# Side chains at the interface of a minibinder and a polyketide cyclase/dehydrase

A tryptophan sits among the leucines and phenylalanines of a greasy patch on our target, a polyketide cyclase/dehydrase from Pleosporomycetidae (possibly one domain of it). Facing it is a helical minibinder of 93 residues. All structures and binding effects described here are computed, and none is measured.

Target sequence: MSIVTTIDIASPPSQVRDKFLDFASLSKWHTSFFLSITPHGTLGPGQKLLVHFATGGQKMNPVIQQNTPTAFAWTGSIPFLFTGTHYFLFEESTAVPGGCRLTHSEEFSGALGWLMGGNAVAKQVGFAEKTRKGFEVFNADLKVACEKGD

Starting binder: SDVLTEEDKALLRRVAREFEKMRERRPGVGEDEFEEIIGMIVDILHLILISEEEAGDDSPAAEERHARFRRRIFRFLMKELRKEERKLRRARQ

Co-folded model of the target and the binder:
């Protein structure tokens, strides 16, 4: 089960990625979905982040799964029950020459993965829709931050 | 709000049932590991159940209300887990 959003940004993929990974500046351009993202150490696979979500004031400590020129991903899990992997893909845009296609997604698995993925229960559908909207606002904020220049 | 609705309770019952089915397939989860897993489940459930308005309030008073809501989720979940454990035990007899 997954939530997938995309946006085209008029900035090269490497510049969009660099802007995103500058977490110390995150709150200067975005606050409505992530309040903060704080590395425990380096940004290498296996290292932890502290992710502070705006919704509910929740904090999670996911593990970085990927950090490549085109992908950043982290995984939060509950043993035996739930695995959620949050992805950011920075690819060349076909719609905007010289630009980036950002794919912002979350994949869920495990026995409780259906809770997060938009099942028919009204709360679960509402949560998935709120999450999708949160992703879309984040993507739009990143787009503005990158295109403003800087 | 910090009150569990009937819809919230129905979700919590389903979570308790799925958790106990998982435990049946992998017995031997230690007491410390169990407590940690439950804590993580409660945190996720809090994110699902809390209203957007309440979630955006970071005041000290709101922090106490959020803590009370998490405790209410925890208590209800633990009650339902005990019910599911008893059902599975009786079915094995």

The binder's first helix lies against that tryptophan, W114, and against target L81, L112 and L115. Its second helix covers target I78, F82 and F127 and reaches the polar Q58. Each candidate is built from the best design so far, called the reference, and its substitutions carry forward only if it becomes the new reference.

1. R14D reverses the charge of a first-helix residue resting on target W114, and I37R replaces a second-helix isoleucine touching target I78. Does this candidate bind more tightly or more loosely than the starting design? More loosely, the prediction says. No reliable binding position emerges, so contacts cannot explain the result, though either new charge may sit badly against such nonpolar partners.

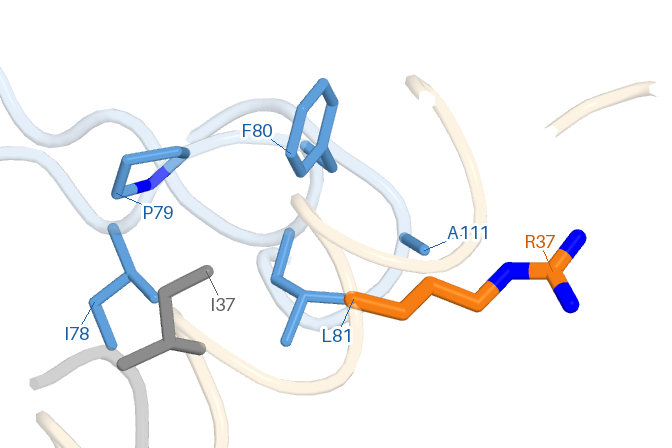
I37R overlaid on the starting pose near target I78, P79 and F80, with the old side chain gray, the new one orange and target residues blue. In every panel, a dashed line is a polar contact in that particular model; only those that persist from model to model count as bonds in the text.

2. M22V shortens a first-helix side chain on target L81, while D58Q neutralizes a binder loop residue with no lasting target contact. Does the candidate bind less well than the reference? No, it is predicted to bind far better, and it becomes the reference. The valine still meets L81, and binder Q58 hydrogen-bonds to the backbone of target A54. The gain could come from that bond, from valine's lower flexibility, or from both.

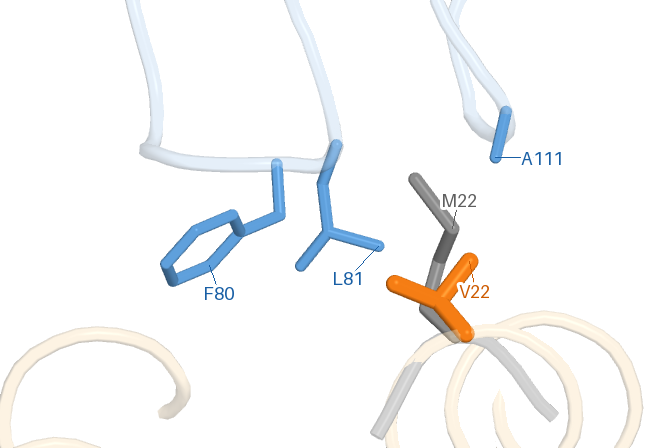
M22V beside target F80, L81 and A111.

3. Binder L47, in the second helix, nestles against target T55, Q58 and F127. Is there any binding benefit from L47V? None: it is a predicted liability. Valine keeps the latter two partners but misses T55, and binder A55 loses its hold on target T55 and G56. Leucine's extra reach probably helps seat the binder against this target loop.

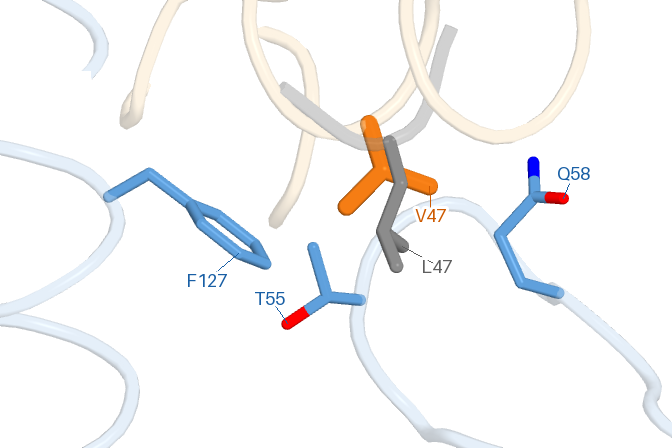
L47V with target T55, Q58 and F127.

4. In the second helix, I37 touches target I78, P79 and F80, and I44 touches target I78 and F82. Do I37L and I44R together tighten or loosen binding? They loosen it greatly in the model. Both positions let go of I78, and the hydrogen bond to target A54 disappears. Burying arginine's charge among hydrophobic side chains is the likelier cost, although neither substitution is tested alone.

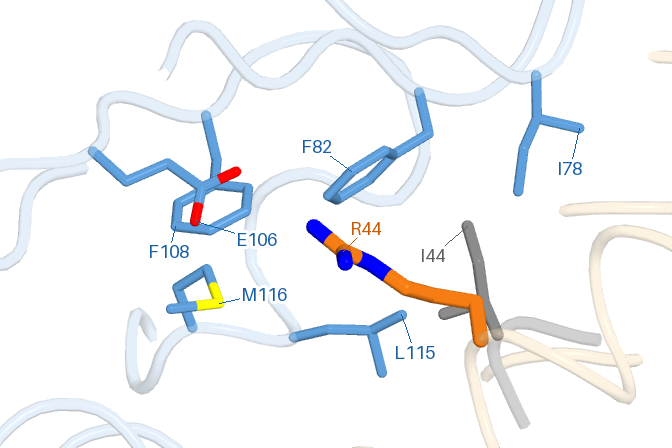
I44R among target I78, F82, L115 and M116.

5. L11M and R14K alter two first-helix residues that share target W114, with the leucine also reaching target L115, V121 and Q124. Does this pair bind less well than the reference? Yes, far less well by prediction. The model cannot place the binder with confidence, so there are no new contacts to read. Both substitutions preserve chemical character, which suggests that exact shape matters at one position or both.

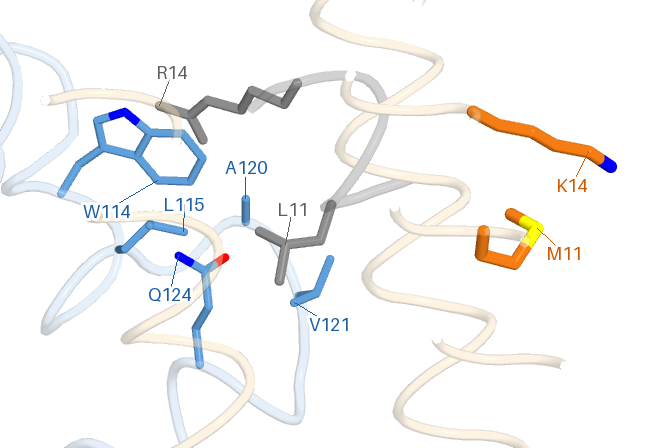
L11M and R14K overlaid on the reference pose near target W114, L115 and V121.

6. E7D shortens a first-helix residue that grazes target V121 and A122, and L11E replaces the leucine lying on target W114, L115, V121 and Q124. Any benefit to binding? None, and the predicted loss is large. Again the bound arrangement is uncertain. A carboxylate at position 11 would plausibly be costly to strip of water, though E7D may contribute.

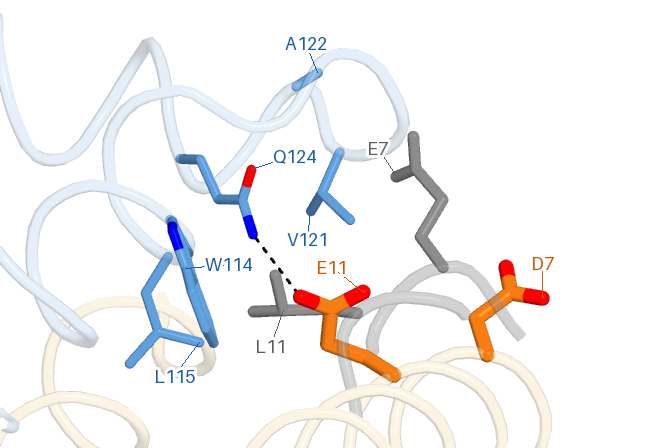
L11E and E7D near target W114, L115, V121 and A122.

7. M40Q and I41L change second-helix neighbors that both touch target I78, with I41 also meeting target L112. Is binding tighter or looser? Neither: predicted binding is about the same, and the reference stays. The new side chains keep those partners, although binder V15 and I44 lose some packing. Each substitution may be tolerated here, or their effects may cancel.

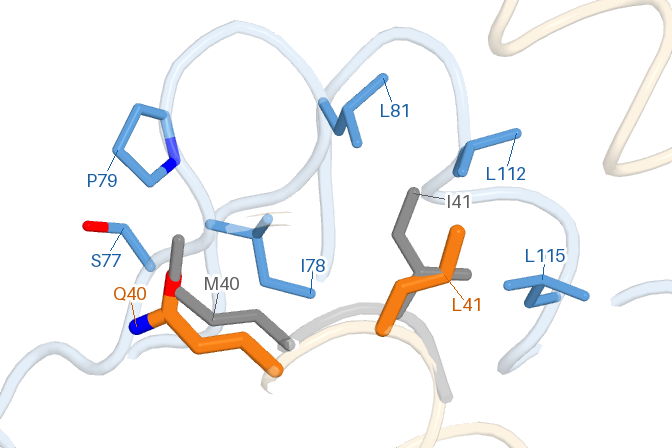
I41L and M40Q beside target I78, P79 and L112.

8. E7Q removes a charge at the fringe of target V121 and A122, while E52W enlarges a third-helix residue that just brushes target K130. Does the candidate bind less well? Yes, it is expected to bind much less well. Binder Q7 hydrogen-bonds to the backbone of target Q124, and W52 lies against target K130 and G134, but binder D8 loses its salt bridge to target K123. The new contacts may come at the price of a better overall fit.

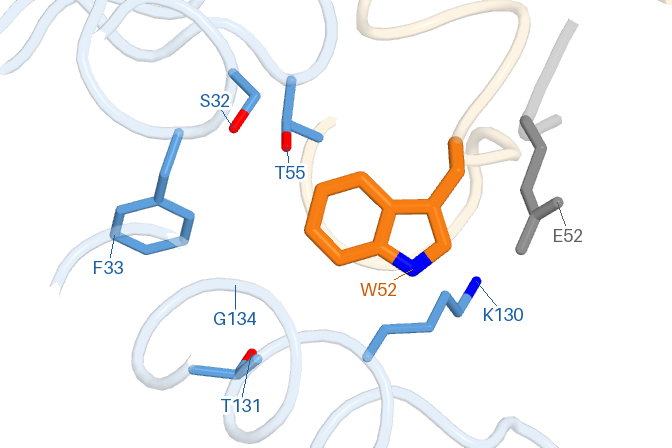
E52W near target K130 and G134, with the reference binder overlaid on the candidate's pose.

9. Late in the second helix, I48 fits against target L115, K123, Q124 and F127, and the backbone of L49 hydrogen-bonds to K123. Does binding gain anything from I48G with L49Q? No, the pair is a major predicted liability, and it yields no dependable model of the complex. Glycine removes a well-surrounded side chain and tends to destabilize helices, making it a natural suspect, but its effect cannot be separated from that of L49Q.

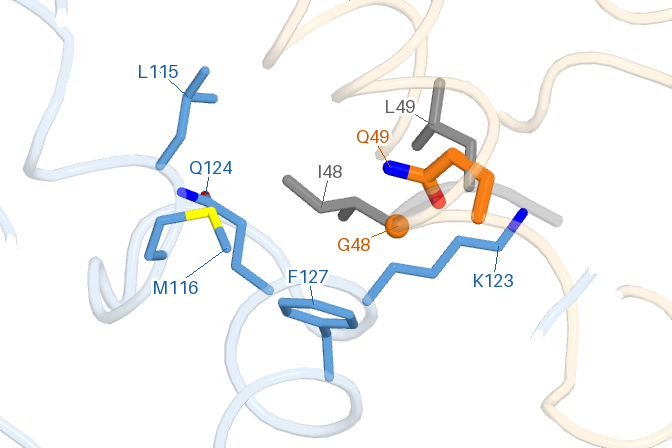
I48G and L49Q overlaid on the reference pose near target L115, K123, Q124 and F127.

10. I44L moves the branch point of the second-helix side chain facing target I78 and F82. Does it bind more tightly or more loosely? More tightly, by prediction, and it becomes the reference. Leucine keeps both partners and adds target L115. Although binder L11 and I48 give up a little packing, branching farther from the backbone seems to suit this hydrophobic hollow.

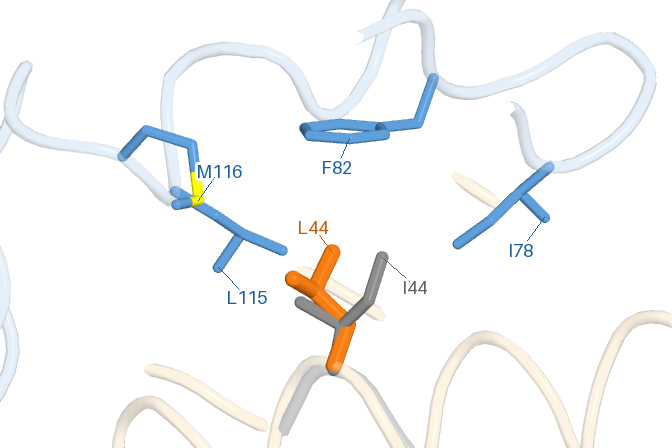
I44L among target I78, F82, L115 and M116.

11. F19V trims a first-helix residue on target L81, and R70K changes a fourth-helix residue that only skims target Q58. Is binding any worse for it? No, it is computed to be better, and both substitutions join the reference. Valine keeps the L81 contact, lysine hydrogen-bonds to target Q58, and binder L11 regains target W114. The aromatic ring appears dispensable, though either substitution could supply the gain.

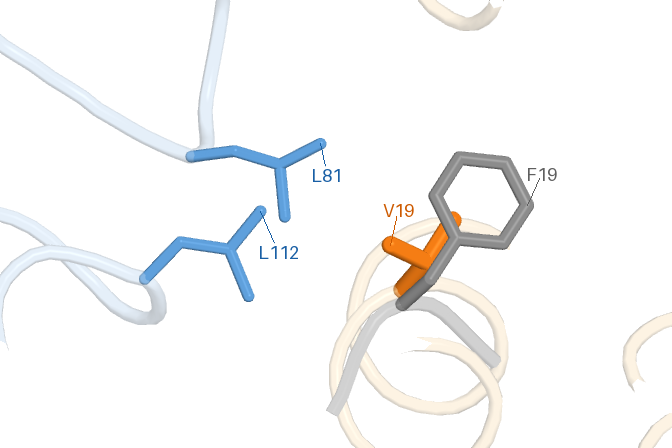
F19V beside target L81 and L112.

12. Binder M40 now lies across target I78 and P79. Any binding benefit from M40Q on its own? None: the model counts it a liability. Glutamine stays on I78 and hydrogen-bonds to the backbone of target S77, but it leaves P79. The bond apparently does not repay the lost nonpolar contact. Candidate 7 may have escaped this cost because its reference had no such P79 contact to lose, or because I41L compensated.

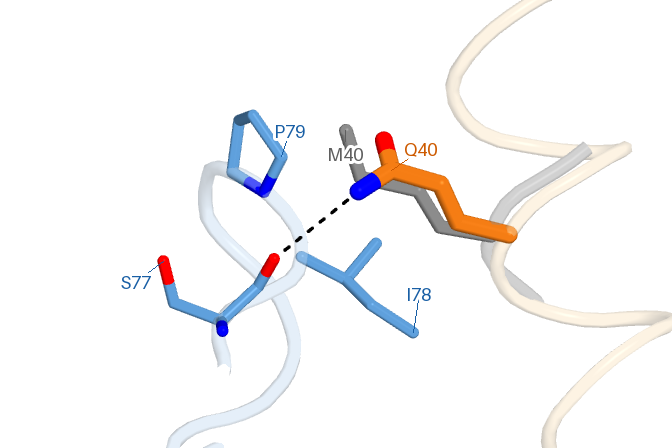
M40Q with target S77, I78 and P79.

13. M40H puts a polar ring in place of the same methionine on target I78 and P79. Is the hold tighter or looser? Looser, in the prediction. Histidine retains only I78, supporting the idea that a flexible, nonpolar chain spans this spot better.

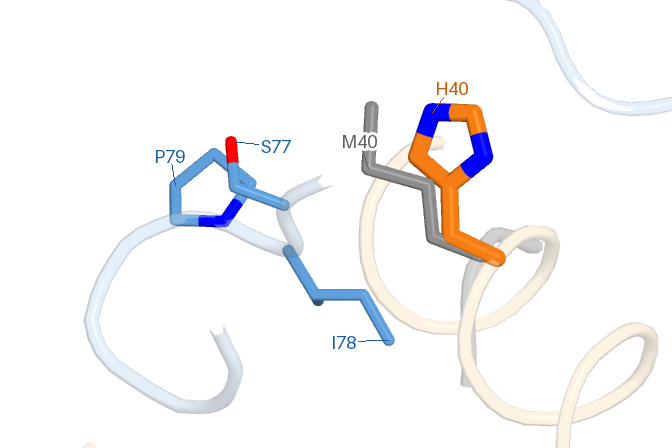
M40H with target S77, I78 and P79.

14. In the second helix, D43M replaces an aspartate beside target Q58, and L44Y enlarges the leucine now touching target I78, F82, L115 and M116. Does the candidate bind less well than the reference? Yes, predicted binding is weaker. Both new side chains reach target M60, but target L115 loses contact with binder positions 44 and 15. Tyrosine may be too bulky for the hollow, or the aspartate may be the better neighbor for a glutamine.

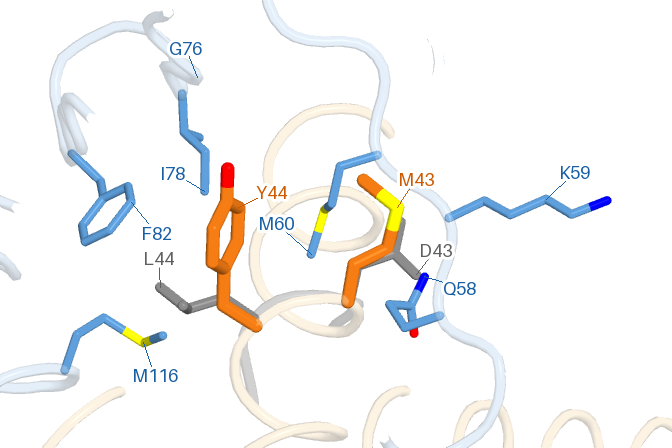
L44Y and D43M near target Q58, M60, I78 and F82.

15. R14Y swaps out the arginine on target W114, and L49A cuts back a leucine that meets target K123 through both packing and a backbone hydrogen bond. Is there a benefit? No, there is a large predicted penalty. Tyrosine leaves W114 and hydrogen-bonds to the backbone of target A111, while alanine hardly reaches K123. Binder V15 loses target W114 and L115 as polar contacts form at target K130 and K133, suggesting a shift away from the hydrophobic patch.

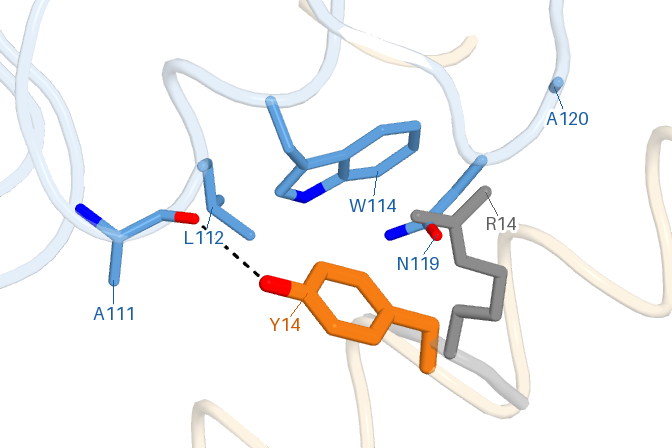
R14Y near target A111, L112 and W114.

16. T5Y changes a binder loop residue in glancing contact with target K123, and L49W enlarges the leucine on that same lysine. Do they make binding tighter or looser? Looser, as modelled. Tyrosine finds no stable partner, and tryptophan leans on K123 without the backbone hydrogen bond. Hydrogen bonds from binder H46 and H66 to target Q58 and G56 also vanish, so the added bulk may nudge the binder out of place.

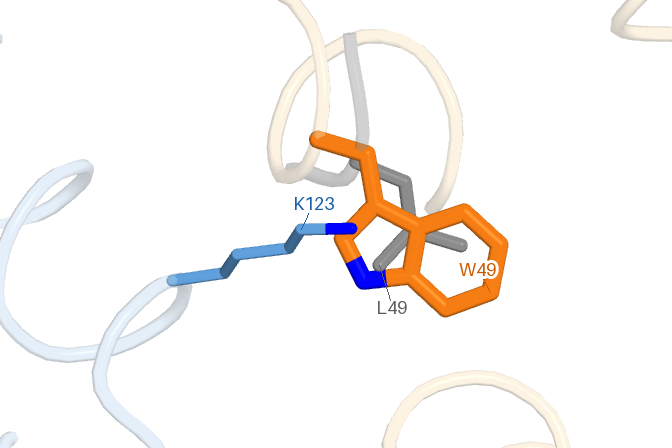
L49W beside target K123.

17. Binder R26, in the loop after the first helix, rests on target F80. Does the R26I candidate bind less well? Yes, its predicted binding is far weaker. With no trustworthy structure, the cause remains open. A long arginine can lie across an aromatic ring in a way that a short, branched isoleucine probably cannot copy.

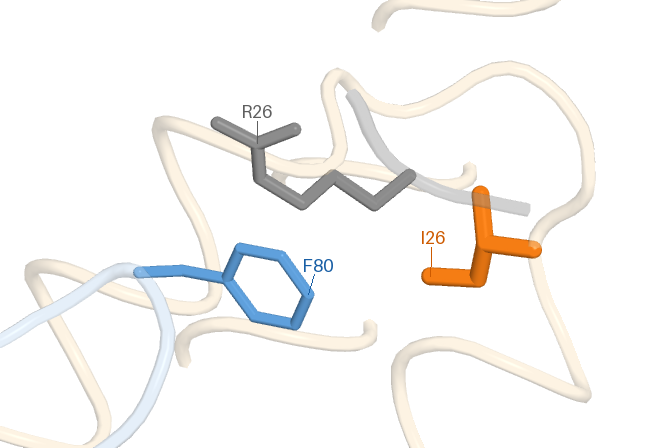
R26I overlaid on the reference pose beside target F80.

18. Binder V22, in the first helix, now touches both target F80 and L81. Any binding benefit from V22D? None: it is a severe predicted liability. Aspartate stays beside L81 but loses F80. Since both methionine and valine are accommodated here, the likely problem is a charge against a nonpolar loop.

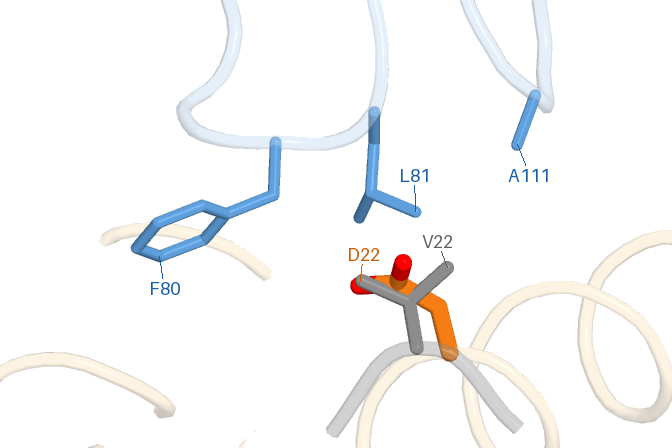
V22D beside target F80, L81 and A111.

The best design of the series is candidate 11, which carries F19V, M22V, I44L, D58Q and R70K. It is predicted to bind far better than the start, and its interface is modelled with confidence.

Final binder: SDVLTEEDKALLRRVAREVEKVRERRPGVGEDEFEEIIGMIVDLLHLILISEEEAGDQSPAAEERHARFKRRIFRFLMKELRKEERKLRRARQ

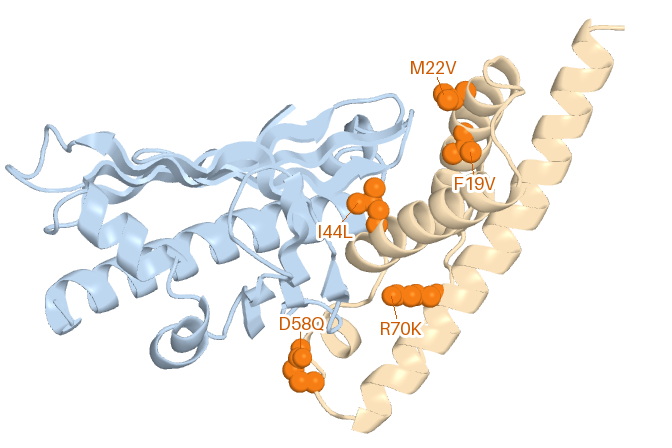
The final complex, with the target pale blue, the binder pale orange and side chains that differ from the start shown as orange spheres.

The predictions favor a closely fitted, nonpolar second helix on the binder. Single substitutions support leucine at 44 for the hollow around target I78, F82 and L115, leucine at 47 to reach target T55, and methionine at 40 across target I78 and P79. Near target F80 and L81, they favor valine over aspartate at binder 22 and arginine over isoleucine at 26.

Evidence from paired substitutions is less direct. It favors keeping binder L11 and R14 on target W114, and binder I48 and L49 along the target helix bearing K123, the salt-bridge partner of binder D8. Valine suffices at binder 19. At the polar rim, the preferred design has glutamine at 58 and lysine at 70, hydrogen-bonding to the target's A54 backbone and Q58 respectively.

The predictions argue against putting new charges into the hydrophobic patch, shortening binder positions 47 to 49, and adding bulky aromatics that gain new contacts at the expense of existing ones.